# Recognition of a Streptomyces PH domain-containing protein by a nanobody

The target was a PH domain-containing protein from an unclassified Streptomyces.

Target sequence: MIYIISRGYGRALLTPEGISFSGLLSRGRSIPWSDVIDIEKRHHTARSNQWWDLRLVRANGRPLTVPGAFTSNGYDPKFEAKYALLCQYWRRATS

Starting nanobody, numbered sequentially along the chain: EVQLVESGGGVVQPGGSLRLSCVASRIIVSERHMAWYRQTPGNQRDWLATILSNGNTYYADSVKGRFTVSRDNAKNTVYLQMNSLRPEDTALYYCRDALRDYWGQGTLVTVSS

In silico complex, binder last:
């Protein structure tokens, strides 16, 4: 079963086996769920701007930002749904 | 209800050491991915270390070589040994069961110069 999370040009493809990234900066990367050890919601501030994104904490390598999953709003139900779905795929694969 | 109770926080001089404990109830820590996070005021929680159910350990670059995560399965307890502490390690430290999305209430570590 396959699902796509996206916003703008960023996309992440969710499968039972893992997550694949596409977008300007994340071309072709594929991560098995076994490499994911946690999923974080991150809040960022810079000058007068703020945004939230999702980040995979990995066993092998640096944490990776999930393309297509970000928001500039403190409350964004589409962003929360993307987080919930990402966690569902990950937890199902690692249980 | 799952409970994670952190302890062992306190005030310590730079260069000092502390060992934090996380005692779990209603889960078995050796069957879980257990993690330590910390949080400074006005900021989100930052990942520090994880011990997987298979015993493998992973660390953030900022603490690698100074912090060690371990567990004592007989006591159902996860530890964070923190050495060579710095003022920037001052934070509220949380234990987490990542697969079940549980958090403890935190224990405060203050590194005062």
């Amino acid at each position: 079963m396959i699902y796509i999370i996206s916003r703008g040009y960023g996309r992440a493809l969710l499968t039972p086996e893992g997550i694949s990234f596409s977008g300007l900066l994340s071309r072709g990367r594929s991560i098995p769920w076994s490499d994911v050890i946690d999923i974080e919601k991150r809040h960022h501030t810079a000058r007068s701007n703020q945004w939230w994104d999702l980040r995979l904490v990995r066993a092998n390598g640096r944490p990776l930002t999930v393309p297509g999953a970000f928001t500039s709003n403190g409350y964004d139900p589409k962003f929360e749904a993307k987080y919930a779905l990402l966690c569902q795929y990950w937890r199902r694969a690692t249980s | 209800e799952v409970q994670l109770v952190e302890s062992g926080g306190g005030v310590v001089q730079p260069g000092g050491s502390l060992r934090l404990s996380c005692v779990a109830s209603r889960i078995i820590v050796s069957e879980r991915h257990m993690a330590w996070y910390r949080q400074t005021p006005g900021n989100q929680r930052d990942w520090l270390a994880t011990i997987l159910s298979n015993g493998n350990t992973y660390y953030a670059d900022s603490v690698k070589g100074r912090f060690t995560v371990s567990r004592d399965n007989a006591k159902n307890t996860v530890y964070l040994q923190m050495n060579s502490l710095r003022p920037e390690d001052t934070a509220l430290y949380y234990c987490r069961d990542a697969l079940r999305d549980y958090w403890g209430q935190g224990t405060l570590v203050t590194v005062s110069s």

All structures and effects on binding described here came from a prediction model, and none was measured in a laboratory.

## The binder's loops around target Ile37 and Asp38

The first mutant changed the binder's Tyr58 to Thr in CDR2, and Arg96 to His and Ala98 to His in CDR3. Tyr58 had rested on target Ile37 and Ala59, Arg96 had formed a salt bridge with Asp38, and Ala98 had grazed Ile37, Asp38 and Trp90. Relative to the starting design, the combination was predicted to be severely damaging. No reliable binding pose emerged, plausibly in part because histidine, shorter and mostly neutral, is a poor substitute for arginine in a salt bridge.

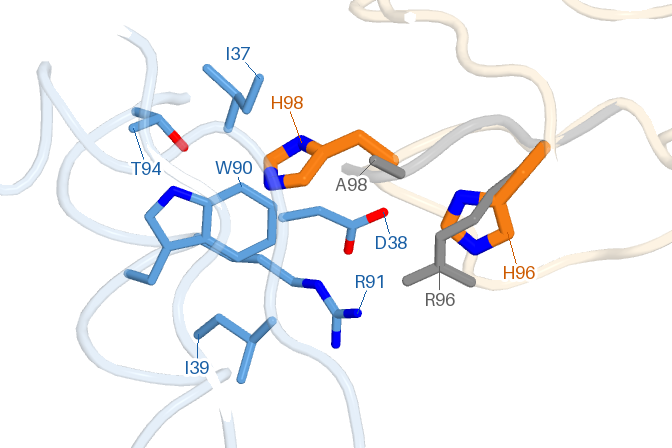
Ala98 to His and Arg96 to His are overlaid on the earlier pose, with old side chains in gray, new ones in orange and target residues, including Ile37, Asp38 and Trp90, in blue. Here and below, any dashes link polar atoms that lie close in one sampled model; the text follows the consensus of the predictions, so the two can differ.

Thr50 to Ile and Ala98 to Met enlarged two small binder residues beside target Ile37, against which Thr50 of CDR2 had lain. The pair was computed to be strongly unfavorable. The binder could not be placed with confidence, which suggested limited room at one or both positions.

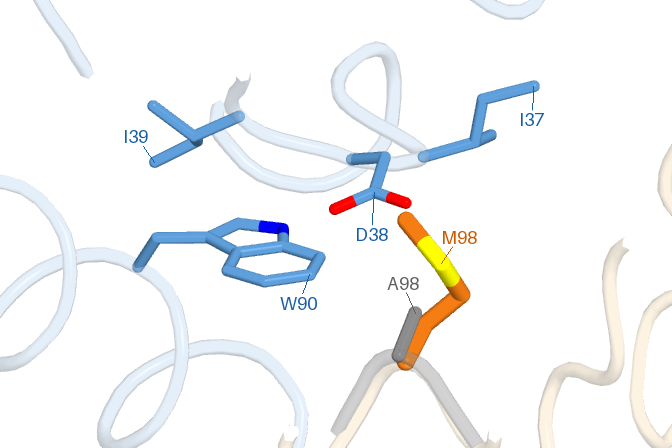
Ala98 to Met is overlaid on the earlier pose near target Ile37, Asp38 and Trp90.

Tyr58 to Glu and Ala98 to Tyr removed the ring covering target Ile37 and Ala59 and added one where alanine had skimmed Trp90. Heavy damage to binding was predicted, and the pose became uncertain. A carboxylate may have been ill suited to the nonpolar patch, or the new ring too bulky.

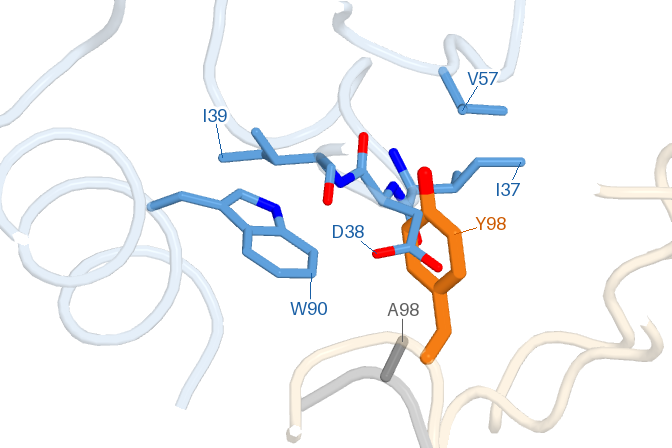
Ala98 to Tyr is superimposed on the earlier pose beside target Ile37, Val57 and Trp90.

## The surfaces at target Ala59 and Trp90

Tyr58 to Phe removed a hydroxyl from the ring on target Ile37 and Ala59, while Leu99 to Trp enlarged a CDR3 residue that had leaned on target Trp90. The mutant was predicted to be tolerated, with no clear gain, and was not kept. Phe58 preserved both contacts, so the hydroxyl appeared dispensable. Trp99 settled against target Arg91 instead of Trp90 and made a backbone hydrogen bond to it, and binder Arg96 gained a hydrogen bond to target Tyr83. Gains and losses may have cancelled.

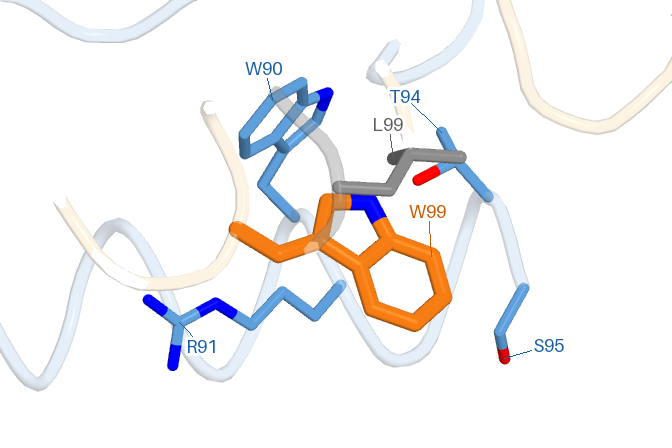
Leu99 to Trp is shown with target Trp90, Arg91, Thr94 and Ser95.

The same two binder residues, in contact with target Ile37, Ala59 and Trp90, were next changed as Tyr58 to Ile and Leu99 to Glu. This was computed to be unfavorable, and no dependable pose resulted. Isoleucine lacks the flat face of a ring, and glutamate probably matched the target's indole less well than leucine had.

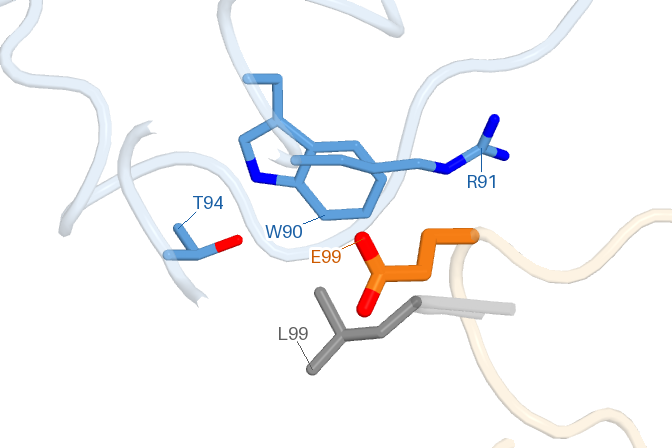
Leu99 to Glu is overlaid on the earlier pose near target Trp90, Arg91 and Thr94.

## The strand bearing target Ile37 and Asp38

Thr50 to Met and Tyr58 to Val placed aliphatic side chains at two binder positions that had pressed on target Ile37. The changes were predicted to be very damaging and left the complex poorly defined. Hydrophobicity without the matching shape was apparently insufficient.

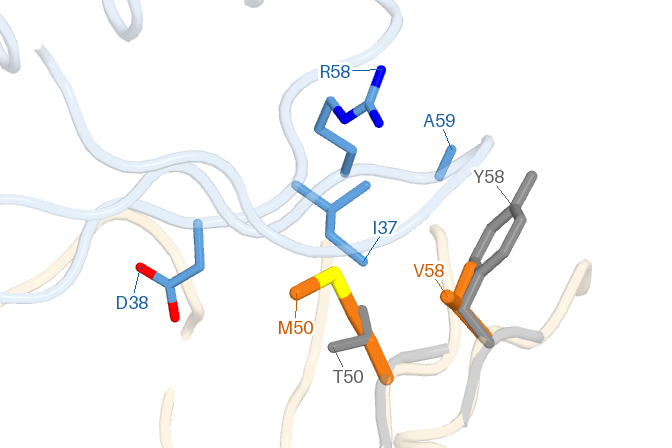
Tyr58 to Val and Thr50 to Met are set on the earlier pose beside target Ile37, Arg58 and Ala59.

Tyr58 to Leu and Arg96 to His altered both the cover over target Ile37 and Ala59 and the partner of target Asp38. The result was computed to be highly unfavorable, with no trustworthy pose. Loss of the ring, the charge or both could have been responsible.

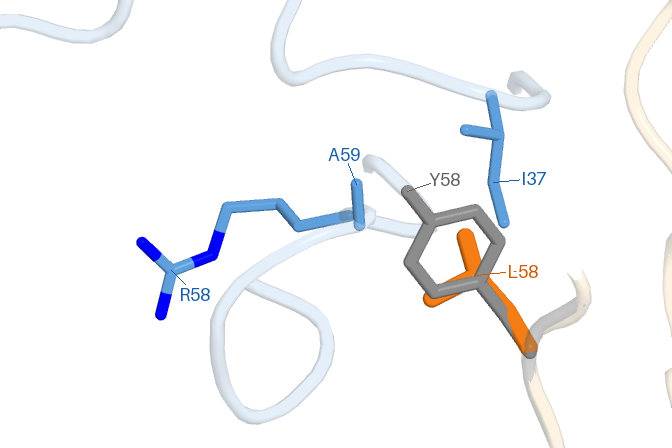
Tyr58 to Leu is overlaid on the earlier pose near target Ile37, Arg58 and Ala59.

In another mutant, Thr50 to Trp accompanied Ala98 to Asn, at positions that had respectively abutted and brushed target Ile37. It was predicted to be severely damaging. The binder found no definite placement, perhaps because the indole was too large or the amide lacked a hydrogen-bonding partner.

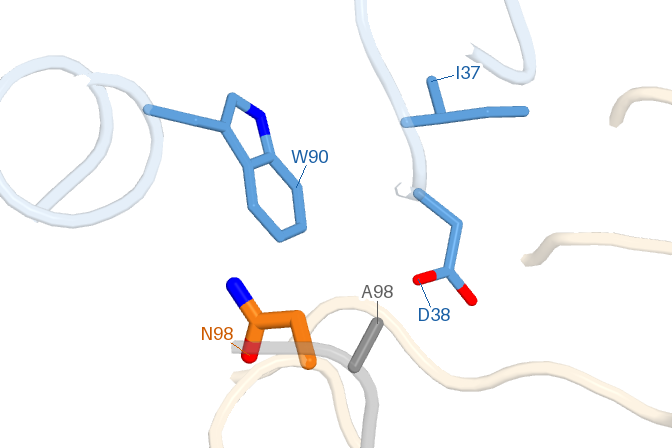
Ala98 to Asn is superimposed on the earlier pose beside target Ile37, Asp38 and Trp90.

Tyr58 to Met exchanged the ring on target Ile37 and Ala59 for a flexible chain, and Ala98 to Asp put an acid where alanine had lightly met target Asp38. Together they were computed to be strongly unfavorable. The pose was unresolved, but repulsion between the two aspartates was one reasonable explanation.

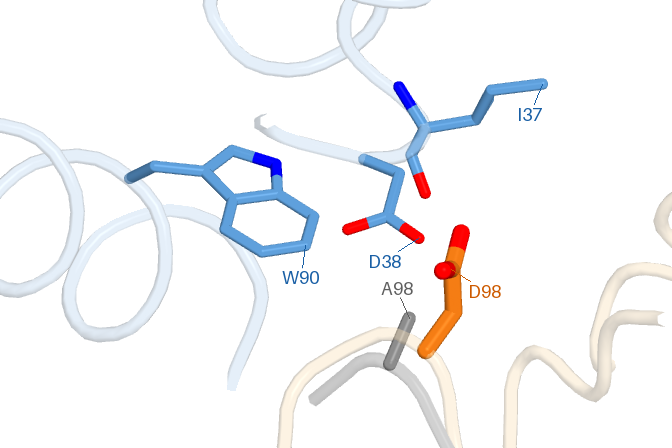
Ala98 to Asp is overlaid on the earlier pose near target Ile37, Asp38 and Trp90.

Tyr58 to Phe, at the contact with target Ile37 and Ala59, was then paired with Arg96 to Pro, at the salt bridge to target Asp38. This mutant was predicted to be very damaging and gave no reliable complex. Since Phe58 had been tolerated in another combination, suspicion fell on proline, which removes the charge and constrains the backbone.

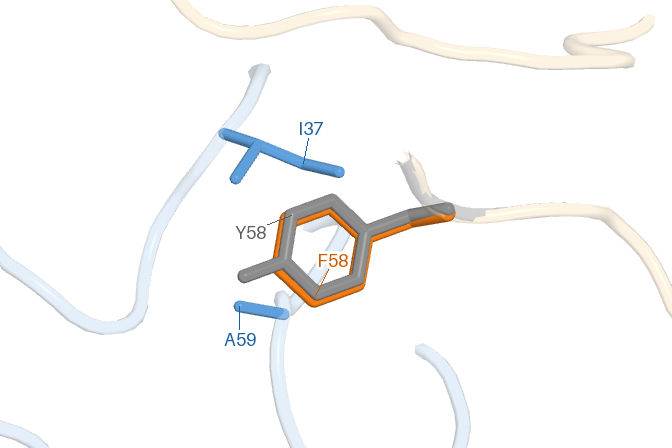
Tyr58 to Phe is set on the earlier pose beside target Ile37 and Ala59.

Leu52 to Thr shortened a CDR2 side chain lying on target Ile37, and Arg96 to Tyr replaced the partner of target Asp38. The pair was computed to be highly unfavorable, and its pose was in doubt. Threonine probably offered too little nonpolar surface, and tyrosine could not supply a positive charge.

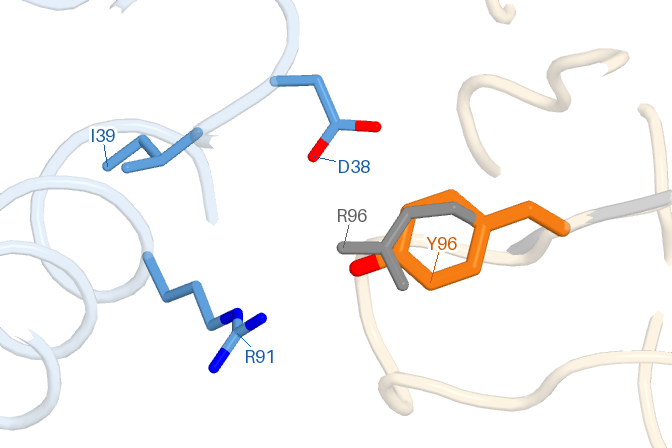
Arg96 to Tyr is overlaid on the earlier pose near target Asp38, Ile39 and Arg91.

## The helix bearing target Trp90 and Thr94

Three changes came together in Leu52 to Phe, Gly55 to Ser and Leu99 to Phe. The leucines had touched target Ile37 and Trp90, respectively, while Gly55 in CDR2 had no persistent partner. The mutant was predicted to be strongly advantageous and became the best design so far.

Phe52 spanned target Ile37, Trp90 and Thr94, Phe99 lay against Trp90 and Arg91, and Ser55 made no lasting contact. Binder His33, Arg96 and Asp101 also gained packing with target Thr94, Asp38 and Lys41, respectively. The broader rings probably covered the strand and helix more fully, although no change was tested alone.

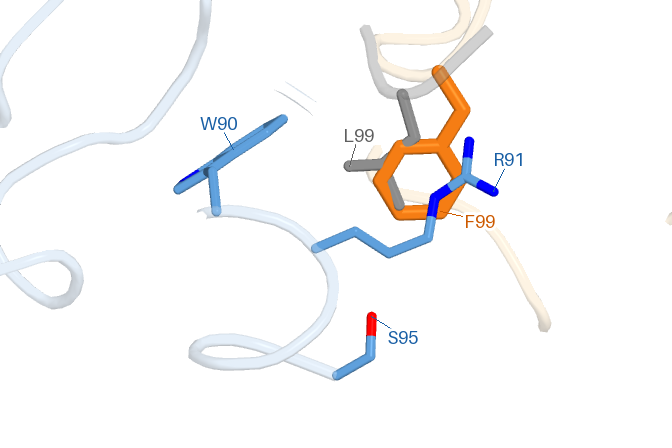
Leu99 to Phe is shown with target Trp90, Arg91 and Ser95, with the old binder overlaid on the new pose.

On this background came Phe52 to Thr, Arg96 to Asn and Phe99 to Glu. The rings had covered target Ile37, Trp90, Arg91 and Thr94, and Arg96 had held both target Asp38 and the backbone of Ile39. The set was computed to be strongly unfavorable. No convincing pose remained, presumably because nonpolar coverage and the salt bridge were removed together.

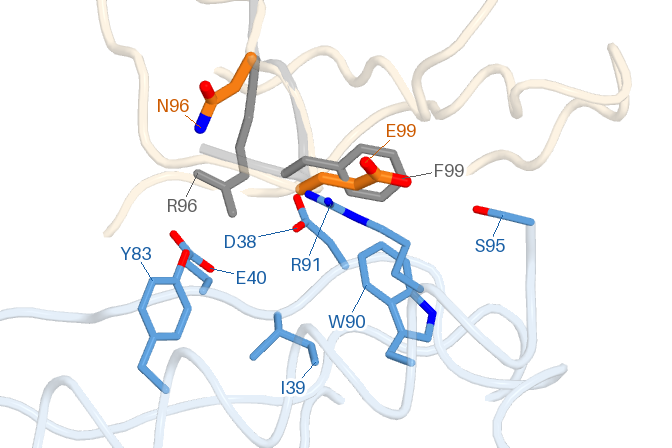
Phe99 to Glu and Arg96 to Asn are overlaid on the earlier pose near target Asp38, Ile39, Trp90 and Arg91.

Thr50 to Ser and Ser53 to Thr removed one methyl group from CDR2 and added another. Thr50 now only skimmed target Ile37, and Ser53 had no regular contact. Computed to be favorable, the mutant became the best design so far. Ser50 still grazed Ile37, Thr53 just reached target Ser95, and binder His33 gained contact with Ser95 too. Binder Tyr58 lost its contact with target Ala59, while binder Arg32 no longer lay near target Arg91. A small shift that eased this repulsion may have helped.

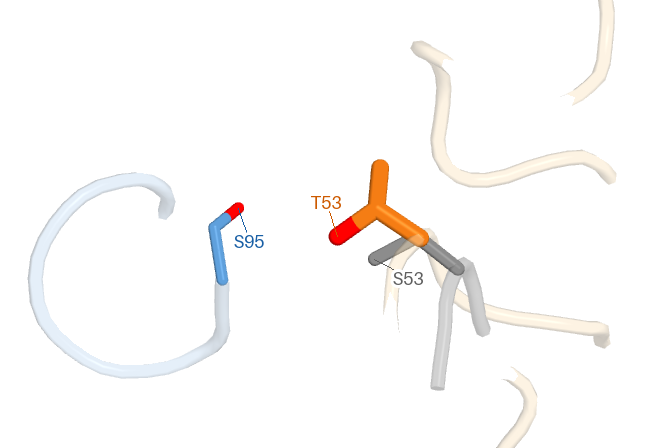
Ser53 to Thr is shown beside target Ser95.

Phe52 to Tyr, Thr53 to Ser and Phe99 to Ser followed. Phe52 had rested on target Ile37 and Thr94, Thr53 had brushed Ser95, and Phe99 had covered Trp90 and Arg91. The trio was predicted to be severely damaging, with no settled pose. Burial of the tyrosine hydroxyl and loss of the ring at position 99 were both plausible causes.

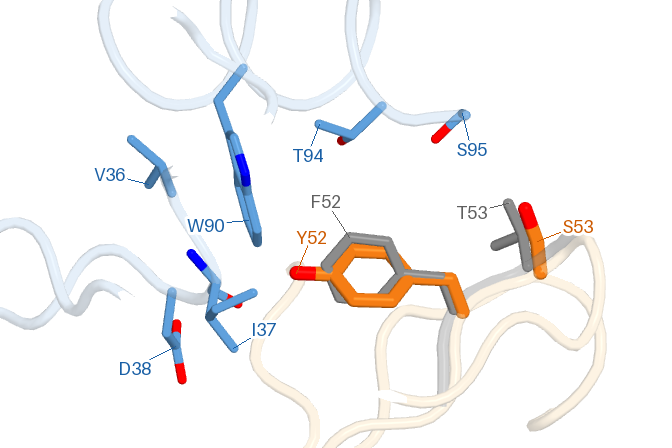
Phe52 to Tyr and Thr53 to Ser are set on the earlier pose near target Ile37, Trp90, Thr94 and Ser95.

## CDR1, CDR2 and the rim of the interface

Arg32 to Gln changed a CDR1 residue without a stable target partner, and Asn54 to Asp changed a CDR2 residue in glancing contact with target Thr94. The pair was predicted to be advantageous and was carried forward. Neither new residue held a contact, and packing was lost between binder His33 and target Ser95 and between binder Tyr37 and target Glu40. The contacts thus did not explain the gain, though a more negative binder might suit a site bearing several arginines.

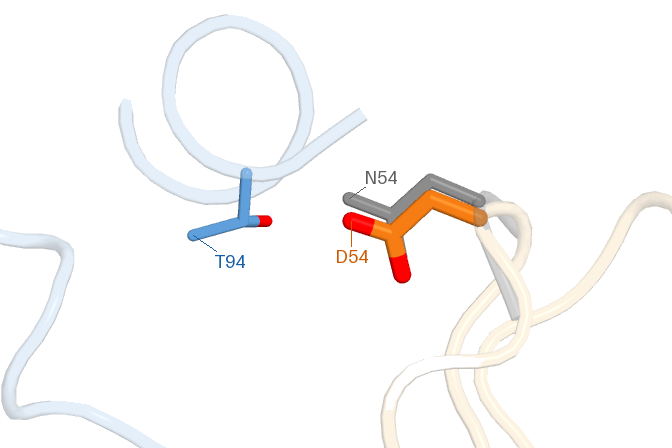
Asn54 to Asp is shown with target Thr94.

Ser50 to Ile and Phe52 to Tyr modified two binder residues facing target Ile37, the first in light contact and the second pressed against it. Compared with the best design so far, this was computed to be highly unfavorable, and the pose was unreliable. Each new residue had appeared in an earlier damaging mutant, consistent with crowding at position 50, a poorly accommodated hydroxyl at 52, or both.

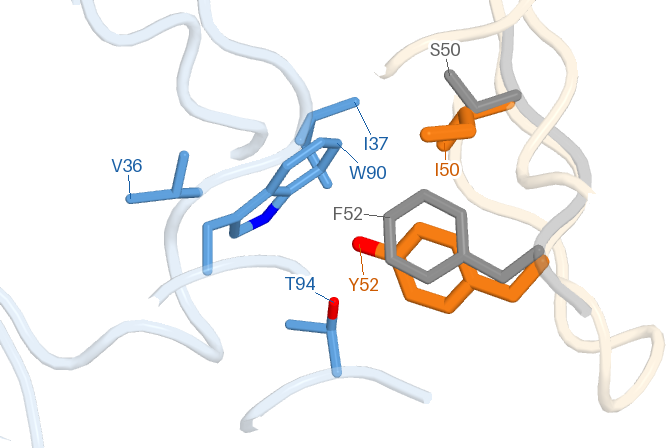
Phe52 to Tyr and Ser50 to Ile are overlaid on the earlier pose near target Val36, Ile37, Trp90 and Thr94.

Glu31 to Asp in CDR1 and Thr57 to Lys in CDR2 involved residues with no sustained target contact. The effect was computed to be neutral, and the changes were not retained. The new side chains also stayed clear of the target, probably facing solvent.

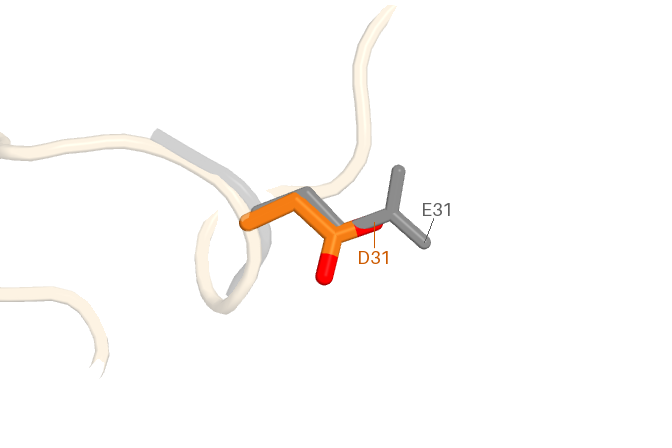
Glu31 to Asp is shown, with no target residue near enough to draw.

Ile28 to Thr was combined with Glu31 to Asp, both at CDR1 positions lacking a regular target partner. They were predicted to be tolerated without benefit, so the best design so far stood. Neither new residue engaged the target, which likely explained the indifference, although binder Gln44 gained a hydrogen bond to the backbone of target His43.

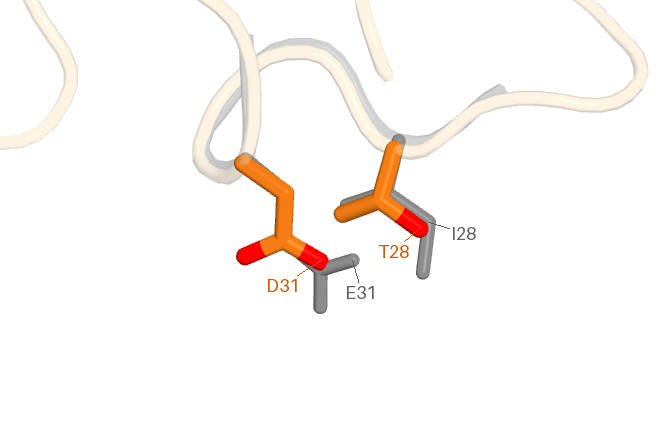
Glu31 to Asp and Ile28 to Thr are shown, with no target residue within drawing range.

## The interface as a whole

The best design overall carried Arg32 to Gln, Thr50 to Ser, Leu52 to Phe, Ser53 to Thr, Asn54 to Asp, Gly55 to Ser and Leu99 to Phe. Its binding was computed to be far more favorable than that of the starting design, and its interface was modelled with confidence.

Final sequence: EVQLVESGGGVVQPGGSLRLSCVASRIIVSEQHMAWYRQTPGNQRDWLASIFTDSNTYYADSVKGRFTVSRDNAKNTVYLQMNSLRPEDTALYYCRDAFRDYWGQGTLVTVSS

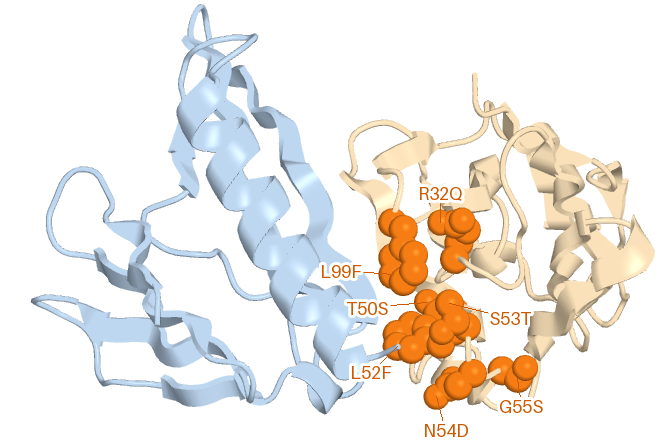
The final complex is shown with the target in pale blue, the binder in pale orange and the side chains that differ from the start as orange spheres.

The predictions favored a binder that covered target Ile37 and Trp90 with aromatic rings. Binder Trp47, Phe52 and Tyr58 gathered around Ile37, while His33, Ala98 and Phe99 met Trp90. Polar contacts lay alongside: binder Arg96 formed a salt bridge with target Asp38, Tyr37 hydrogen-bonded to the same acid, His33 bonded to target Thr94, and Asp101 paired with target Lys41. Framework Gln44 and Trp103 extended the interface to target Arg42 and Glu40.

Because changes always came in groups, preferences at single positions remained inferences. The predictions favored arginine at binder position 96, phenylalanine at 52 and 99, an aromatic ring at 58, serine or threonine at 50, and alanine at 98. They disfavored mutants that replaced Arg96, put larger residues at 50 or 98, removed the ring at 58, brought a hydroxyl to 52, or placed glutamate or serine at 99.